Client: A helix glutamate on my target, acylphosphatase from Psychromonas, meets arginine and tyrosine side chains of the starting nanobody.

The target: MEEQDIQYVYKAIVKGKVQGVGFRYFTSKQAKRFNVLGHAKNLQDGSVEVLMLAKKASLLSLIQWLENGPETAIVESFEGEFIDVTEIGDEKPSGFSCL

The nanobody: QVQLQESGGGLVAAGGSLRLSCAASGNTSRLYIMGWYRQAPGKERELVASILLDGRTSYADSVKGRFTISRDNAKNTVYLAMASLKPEDTAVYYCAASKRYIRTRGGYSQSYYQYWGQGTQVTVSS

In silico complex, binder last:
Amino acid sequence: MEEQDIQYVYKAIVKGKVQGVGFRYFTSKQAKRFNVLGHAKNLQDGSVEVLMLAKKASLLSLIQWLENGPETAIVESFEGEFIDVTEIGDEKPSGFSCL
Amino acid sequence: QVQLQESGGGLVAAGGSLRLSCAASGNTSRLYIMGWYRQAPGKERELVASILLDGRTSYADSVKGRFTISRDNAKNTVYLAMASLKPEDTAVYYCAASKRYIRTRGGYSQSYYQYWGQGTQVTVSS
């Protein structure tokens, strides 16, 4: 199907007890498991930005996991949005990074 | 830009059924959540049902077991099958959609729906 062939870009902000609790690490493991490219980046306000580039099914799997995160974290809110590929800057991720 | 167009409203006897449709046009492949709201005369607009891109659904308690929301992602259309209709279901029904998905512990905020239809009237006579 044509939608399954299209690469989606999704950007989420995860708030709660999500820094210093292994959140980025476990997110990167799940992303690699689901074949999702992007990053998990600690932001100065204590939240984590998660950028995801994947096929639709892979993306939805990671998002569903992120709503709760790992047992070591407490996800108070998840907010995400599809964005245009042109919004991710000059270079697309080749893997999934912790930043 | 996304535009939403509802159809399927009308007059129906109590106990009857209706099926509402909402066709989305524009940049619709990125709609994460779609839903139906209703507003009865003198009341605030309330969520009736919502459906996520992954198929998960949510319903107001007042319609559970009687209404079914579904979406056809290929047609960018959301449906509300309404059965066992009651006079209390009389309202203007609005389609809503968003590219944003917001979830908090215990639920999500309805204030983040980006796109709204103009509404379709449903009237249930006794």
């Amino acid at each position: 199907m044509e939608e399954q062939d299209i690469q989606y870009v999704y950007k989420a902000i995860v708030k709660g007890k999500v820094q210093g609790v292994g959140f980025r690490y476990f997110t990167s493991k799940q992303a690699k498991r689901f074949n999702v490219l992007g990053h998990a980046k600690n932001l100065q306000d204590g939240s984590v930005e998660v950028l995801m580039l994947a096929k639709k099914a892979s993306l939805l799997s990671l998002i569903q996991w992120l709503e709760n995160g790992p047992e070591t974290a407490i996800v108070e809110s998840f907010e995400g949005e599809f964005i245009d590929v042109t919004e991710i800057g000059d270079e697309k991720p080749s893997g999934f990074s912790c930043l | 830009q996304v535009q939403l167009q509802e159809s399927g409203g009308g007059l129906v006897a109590a106990g009857g059924s209706l099926r509402l449709s909402c066709a989305a046009s524009g940049n619709t492949s990125r709609l994460y959540i779609m839903g139906w709201y209703r507003q009865a005369p003198g009341k605030e607009r309330e969520l009736v049902a919502s459906i996520l891109l992954d198929g998960r659904t949510s319903y107001a308690d007042s319609v559970k077991g009687r209404f079914t929301i579904s979406r056809d992602n290929a047609k960018n259309t959301v449906y509300l099958a309404m059965a066992s209709l009651k006079p209390e279901d009389t309202a203007v029904y609005y389609c809503a959609a968003s590219k944003r998905y917001i979830r908090t512990r215990g639920g999500y905020s309805q204030s983040y729906y980006q796109y709204w239809g103009q509404g379709t009237q449903v009237t249930v006579s006794s």

Consultant: That glutamate is target E67. Numbering runs sequentially along each chain, not by an antibody scheme. All structures and binding effects here are computed predictions, not experimental measurements.

Client: The first step is R56N in the nanobody's CDR2, where R56 forms a salt bridge with target E67.

Consultant: The calculation strongly disfavors it, finding no reliable pose. Asparagine is shorter and neutral, so it probably cannot replace that charge pair.

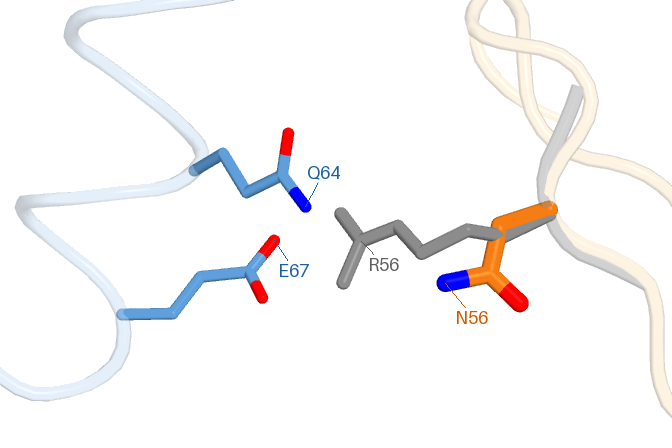
R56N overlaid on the earlier pose near target Q64 and E67, with the old side chain gray, the new orange and the target blue. Here and below, any dashes link polar atoms that lie close in one sampled model; only those that persist from model to model count as bonds in the text.

Client: Y32L+K99N+R100H? In CDR1, Y32 rests against target Y10, L60, I63 and F82. In CDR3, K99 grazes target G80 through F82, while R100 pairs with E79 and contacts E81.

Consultant: Heavily disfavored, without a dependable pose. Losing the aromatic ring or the positive charges could each be responsible.

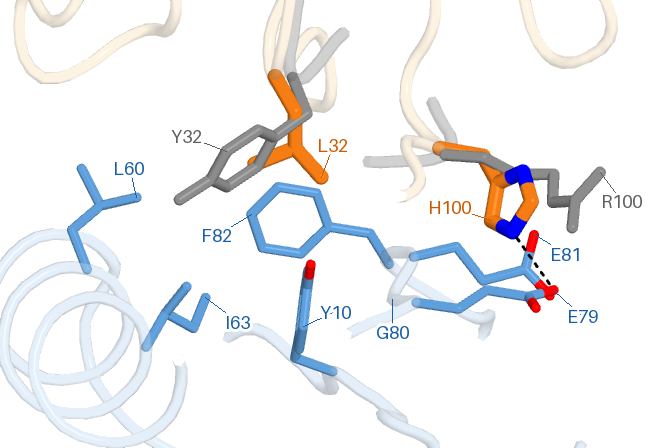
Y32L and R100H near target Y10, L60, I63, E79 and F82.

Client: Y101W+I102S+T104S, in CDR3? Y101 contacts target I63, E67 and F78, hydrogen-bonding to E67 and, backbone to backbone, G80. I102 touches target E79; T104 brushes E76 and S77.

Consultant: This is disfavored. The serines keep those contacts, but W101 loses target I63 and the E67 hydrogen bond. Tyrosine's missing hydroxyl may matter, though no swap is isolated.

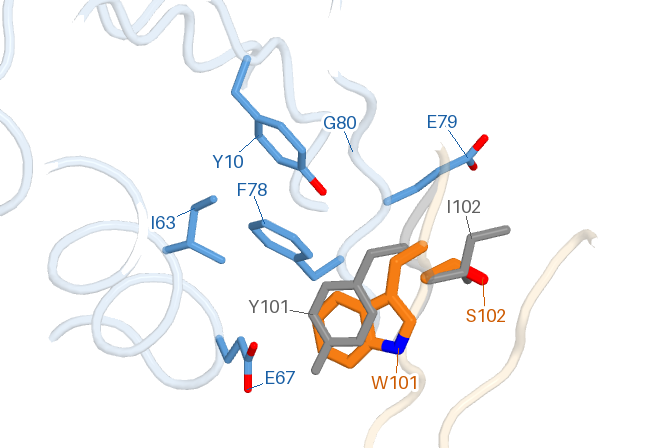
Y101W and I102S beside target I63, E67, F78 and E79.

Client: S29D+Y101I? CDR1's S29 has no lasting contact, and Y101 sits against target I63, E67 and F78.

Consultant: The pair is sharply disfavored, and its placement is uncertain. I suspect isoleucine, which has neither ring nor hydroxyl.

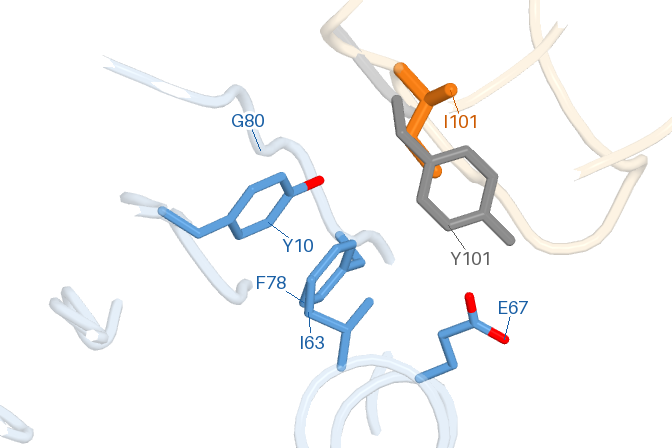
Y101I near target I63, E67 and F78.

Client: And S29Q alone, replacing that uninvolved serine?

Consultant: The calculation is essentially indifferent, so the start remains the running best. Q29 skims target Y8, and binder R100 gains a salt bridge to target E81, without evident benefit.

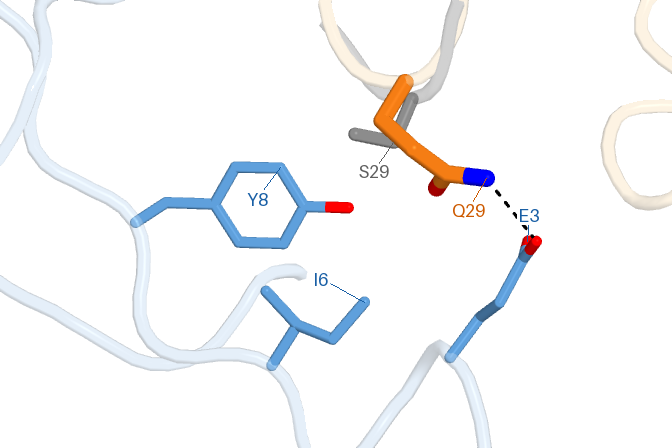
S29Q with target E3, I6 and Y8.

Client: Y32F+T104H? Y32 covers target Y10, L60, I63 and F82; T104 brushes target E76 and S77.

Consultant: This is favored and becomes the running best. F32 keeps the same neighbors, H104 settles against target S77, and R100 bridges to target E81. The greasy patch may prefer a ring without a hydroxyl, but histidine could equally explain the gain.

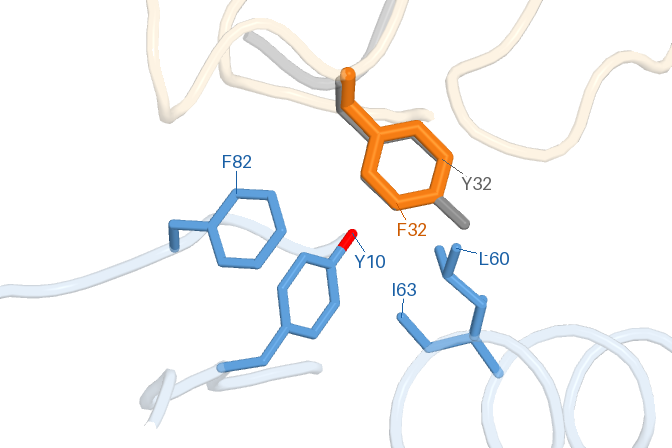
Y32F among target Y10, L60, I63 and F82.

Client: Y101D? The tyrosine now contacts target E67 and F78, with hydrogen bonds to E67 and G80.

Consultant: The calculation disfavors it by a wide margin, and no convincing pose emerges. Aspartate removes the ring and likely repels E67.

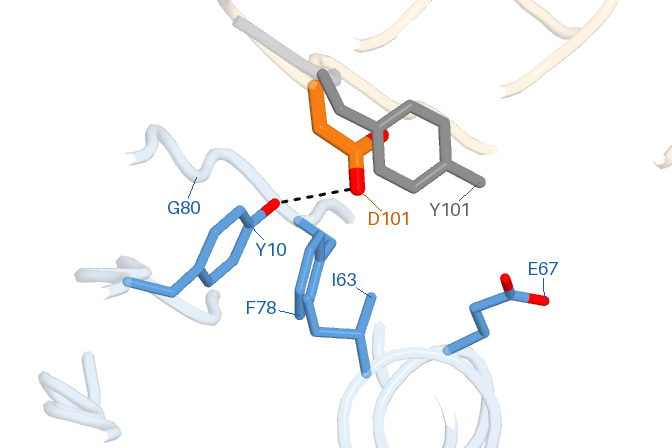
Y101D near target I63, E67 and F78.

Client: R30E+F32D, in CDR1? R30 touches target F82 and pairs with D84, while F32 fills the hydrophobic patch.

Consultant: Strongly disfavored, with no trustworthy pose. Plausibly glutamate repels target D84, and aspartate is costly to bury among nonpolar side chains.

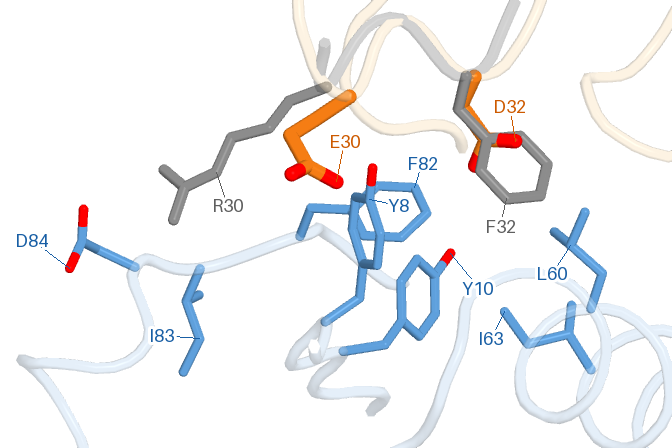
R30E and F32D near target Y10, L60, I63, F82 and D84.

Client: What about S29D by itself? S29 currently grazes target Y8.

Consultant: The calculation favors it, making it the running best. D29 still only grazes Y8, so contacts don't explain why. The result does point to Y101I as the problem in the earlier pairing.

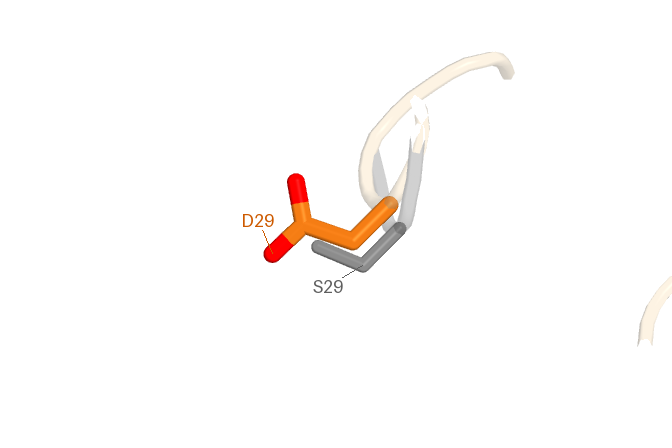
S29D, with no target residue close enough to draw.

Client: D29G+L53D+R56E? D29 skims target Y8. CDR2's L53 lies against target K56, L60 and F82, and R56 contacts target Q64 and pairs with E67.

Consultant: These are greatly disfavored, leaving the pose unresolved. E56 would face a like charge and D53 would give up hydrophobic packing; either could contribute.

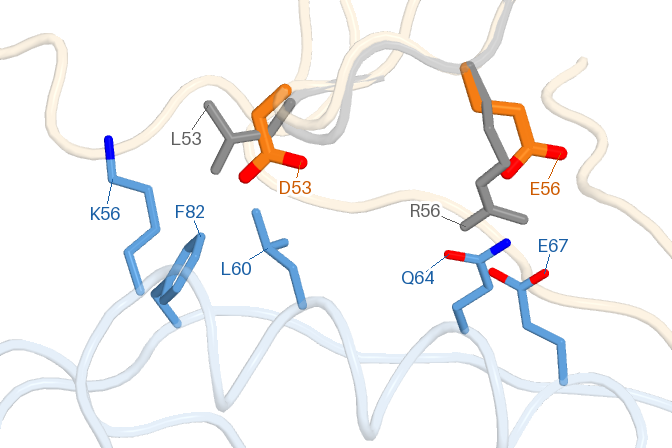
L53D and R56E overlaid on the earlier pose near target K56, L60, E67 and F82.

Client: R56Y+R100K? R56 bridges to target E67, and R100 to target E79 and E81.

Consultant: The calculation strongly disfavors them and settles on no reliable pose. Tyrosine drops the charge, as asparagine did. Lysine keeps it but may span neighboring glutamates less well than arginine.

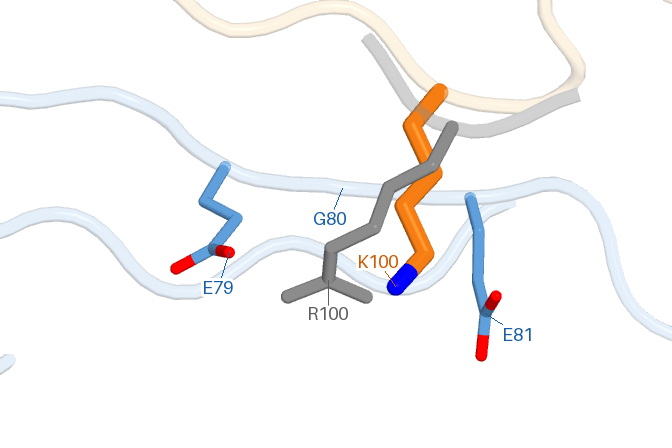
R100K beside target E79, G80 and E81.

Client: R30K+F32L? R30 leans on target F82, and F32 on target Y10, L60, I63 and F82.

Consultant: Heavily disfavored, with the docking uncertain. Leucine at 32 features in an earlier loss too, suggesting the patch needs a ring, though it never appears alone.

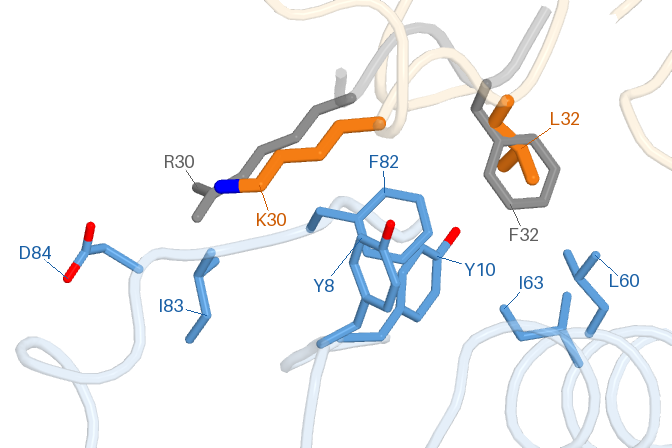
R30K and F32L near target Y8, Y10, L60, I63 and F82.

Client: R103E, in CDR3? R103 forms a salt bridge with target E67 and a backbone hydrogen bond with F78.

Consultant: Reversing that charge is sharply disfavored, and no credible pose results. Repulsion from E67 is the likely cause.

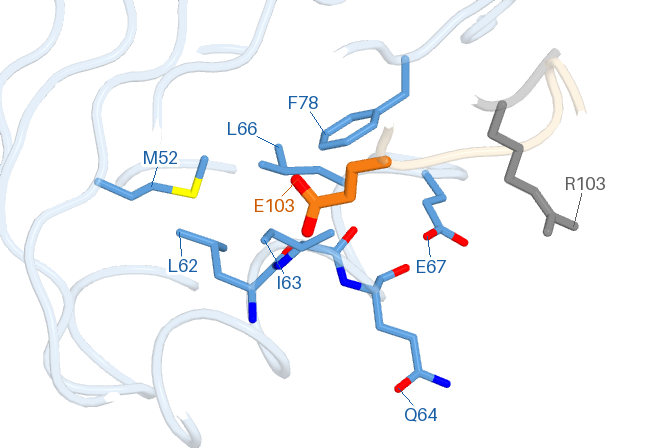
R103E overlaid on the earlier pose near target I63, E67 and F78.

Client: L53Y+R100Q+R103K? L53 touches target K56, L60 and F82, R100 pairs with target E79 and E81, and R103 with target E67.

Consultant: The set is strongly disfavored. K103 preserves arginine's contacts. Y53 keeps target L60 and hydrogen-bonds to E67 but loses K56 and F82, while Q100 loses its salt bridges. That suggests the trouble lies at binder positions 53 or 100.

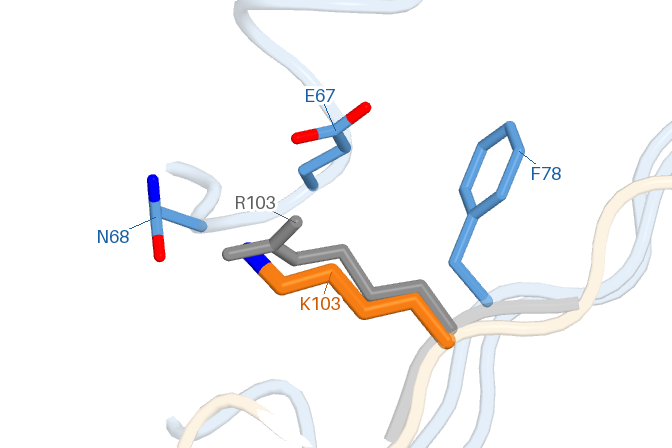
R103K with target E67, N68 and F78.

Client: I33V+G106D+G107S? I33 in CDR1 and the CDR3 glycines make no steady target contact.

Consultant: Together they are favored, giving a new running best. None gains a contact, and binder R105 loses one with target I74, so the interface offers no explanation. Replacing glycines might stiffen the loop, but that is conjecture.

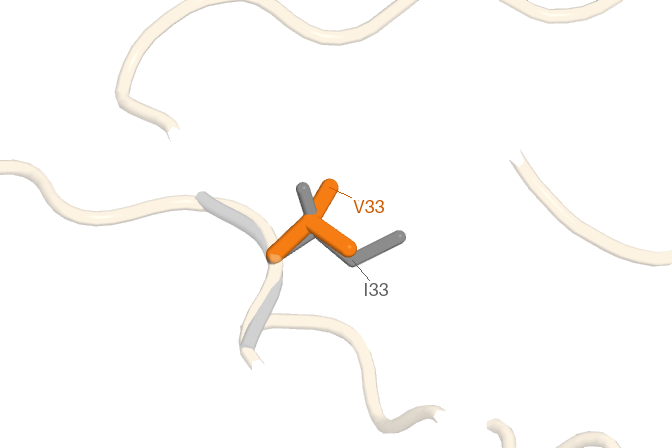
I33V, with no target residue within drawing range.

Client: K99L+Y112V+Q114D, in CDR3? K99 brushes target G80 and E81; the others have no persistent contact.

Consultant: They are neither favored nor disfavored, so the running best stands. L99 brushes the same residues, and the others stay uninvolved. Binder R30 loses target Y8 and R105 its salt bridge to target E76, with little net effect.

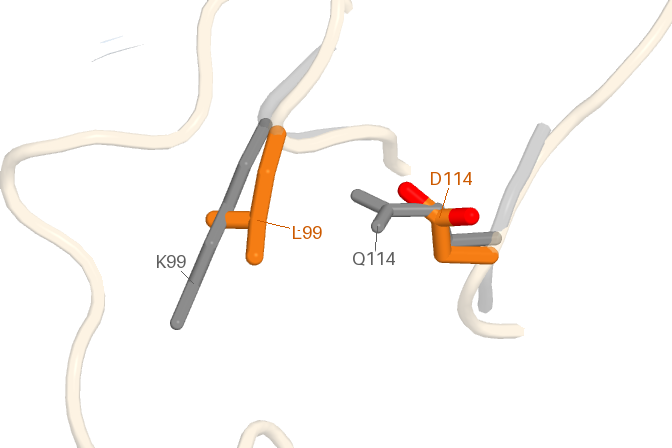
K99L and Q114D, with no target residue near enough to show.

Client: Which design comes out best overall?

Consultant: The one carrying S29D+Y32F+I33V+T104H+G106D+G107S. The calculation favors it greatly over the start and models its interface confidently.

Its sequence: QVQLQESGGGLVAAGGSLRLSCAASGNTDRLFVMGWYRQAPGKERELVASILLDGRTSYADSVKGRFTISRDNAKNTVYLAMASLKPEDTAVYYCAASKRYIRHRDSYSQSYYQYWGQGTQVTVSS

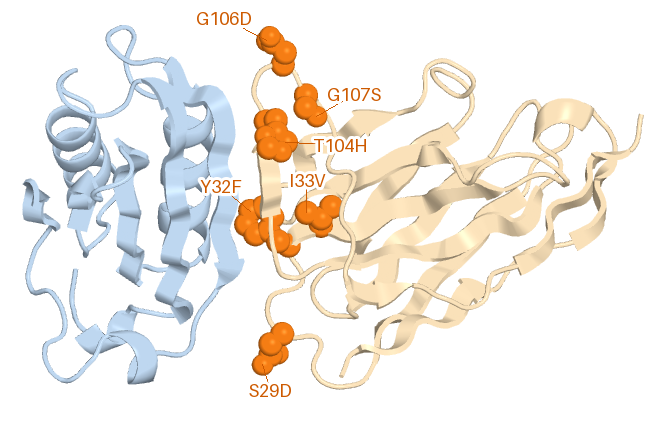
The final complex, target pale blue and binder pale orange, with side chains that differ from the start as orange spheres.

Client: So what does this target want from a binder?

Consultant: The predictions favor positive and hydrogen-bonding groups around target E67, supplied by binder R56, Y101 and R103. They favor an aromatic ring at binder 32 against target Y10, L60, I63 and F82, with L53 and R30 alongside, although swaps at those positions always come in combination.

Along the target's acidic strand, the favored design pairs binder R100 with E79 and E81, and R105 with E76. Backbone hydrogen bonds join binder 101, 103 and 105 to target G80, F78 and E76.

The predictions argue against acids at binder 101 or 103 and against losing the charge at 56, and less certainly against giving up R100 or the ring at 32. Acids are tolerated at the margins, as binder D29 and D106 show.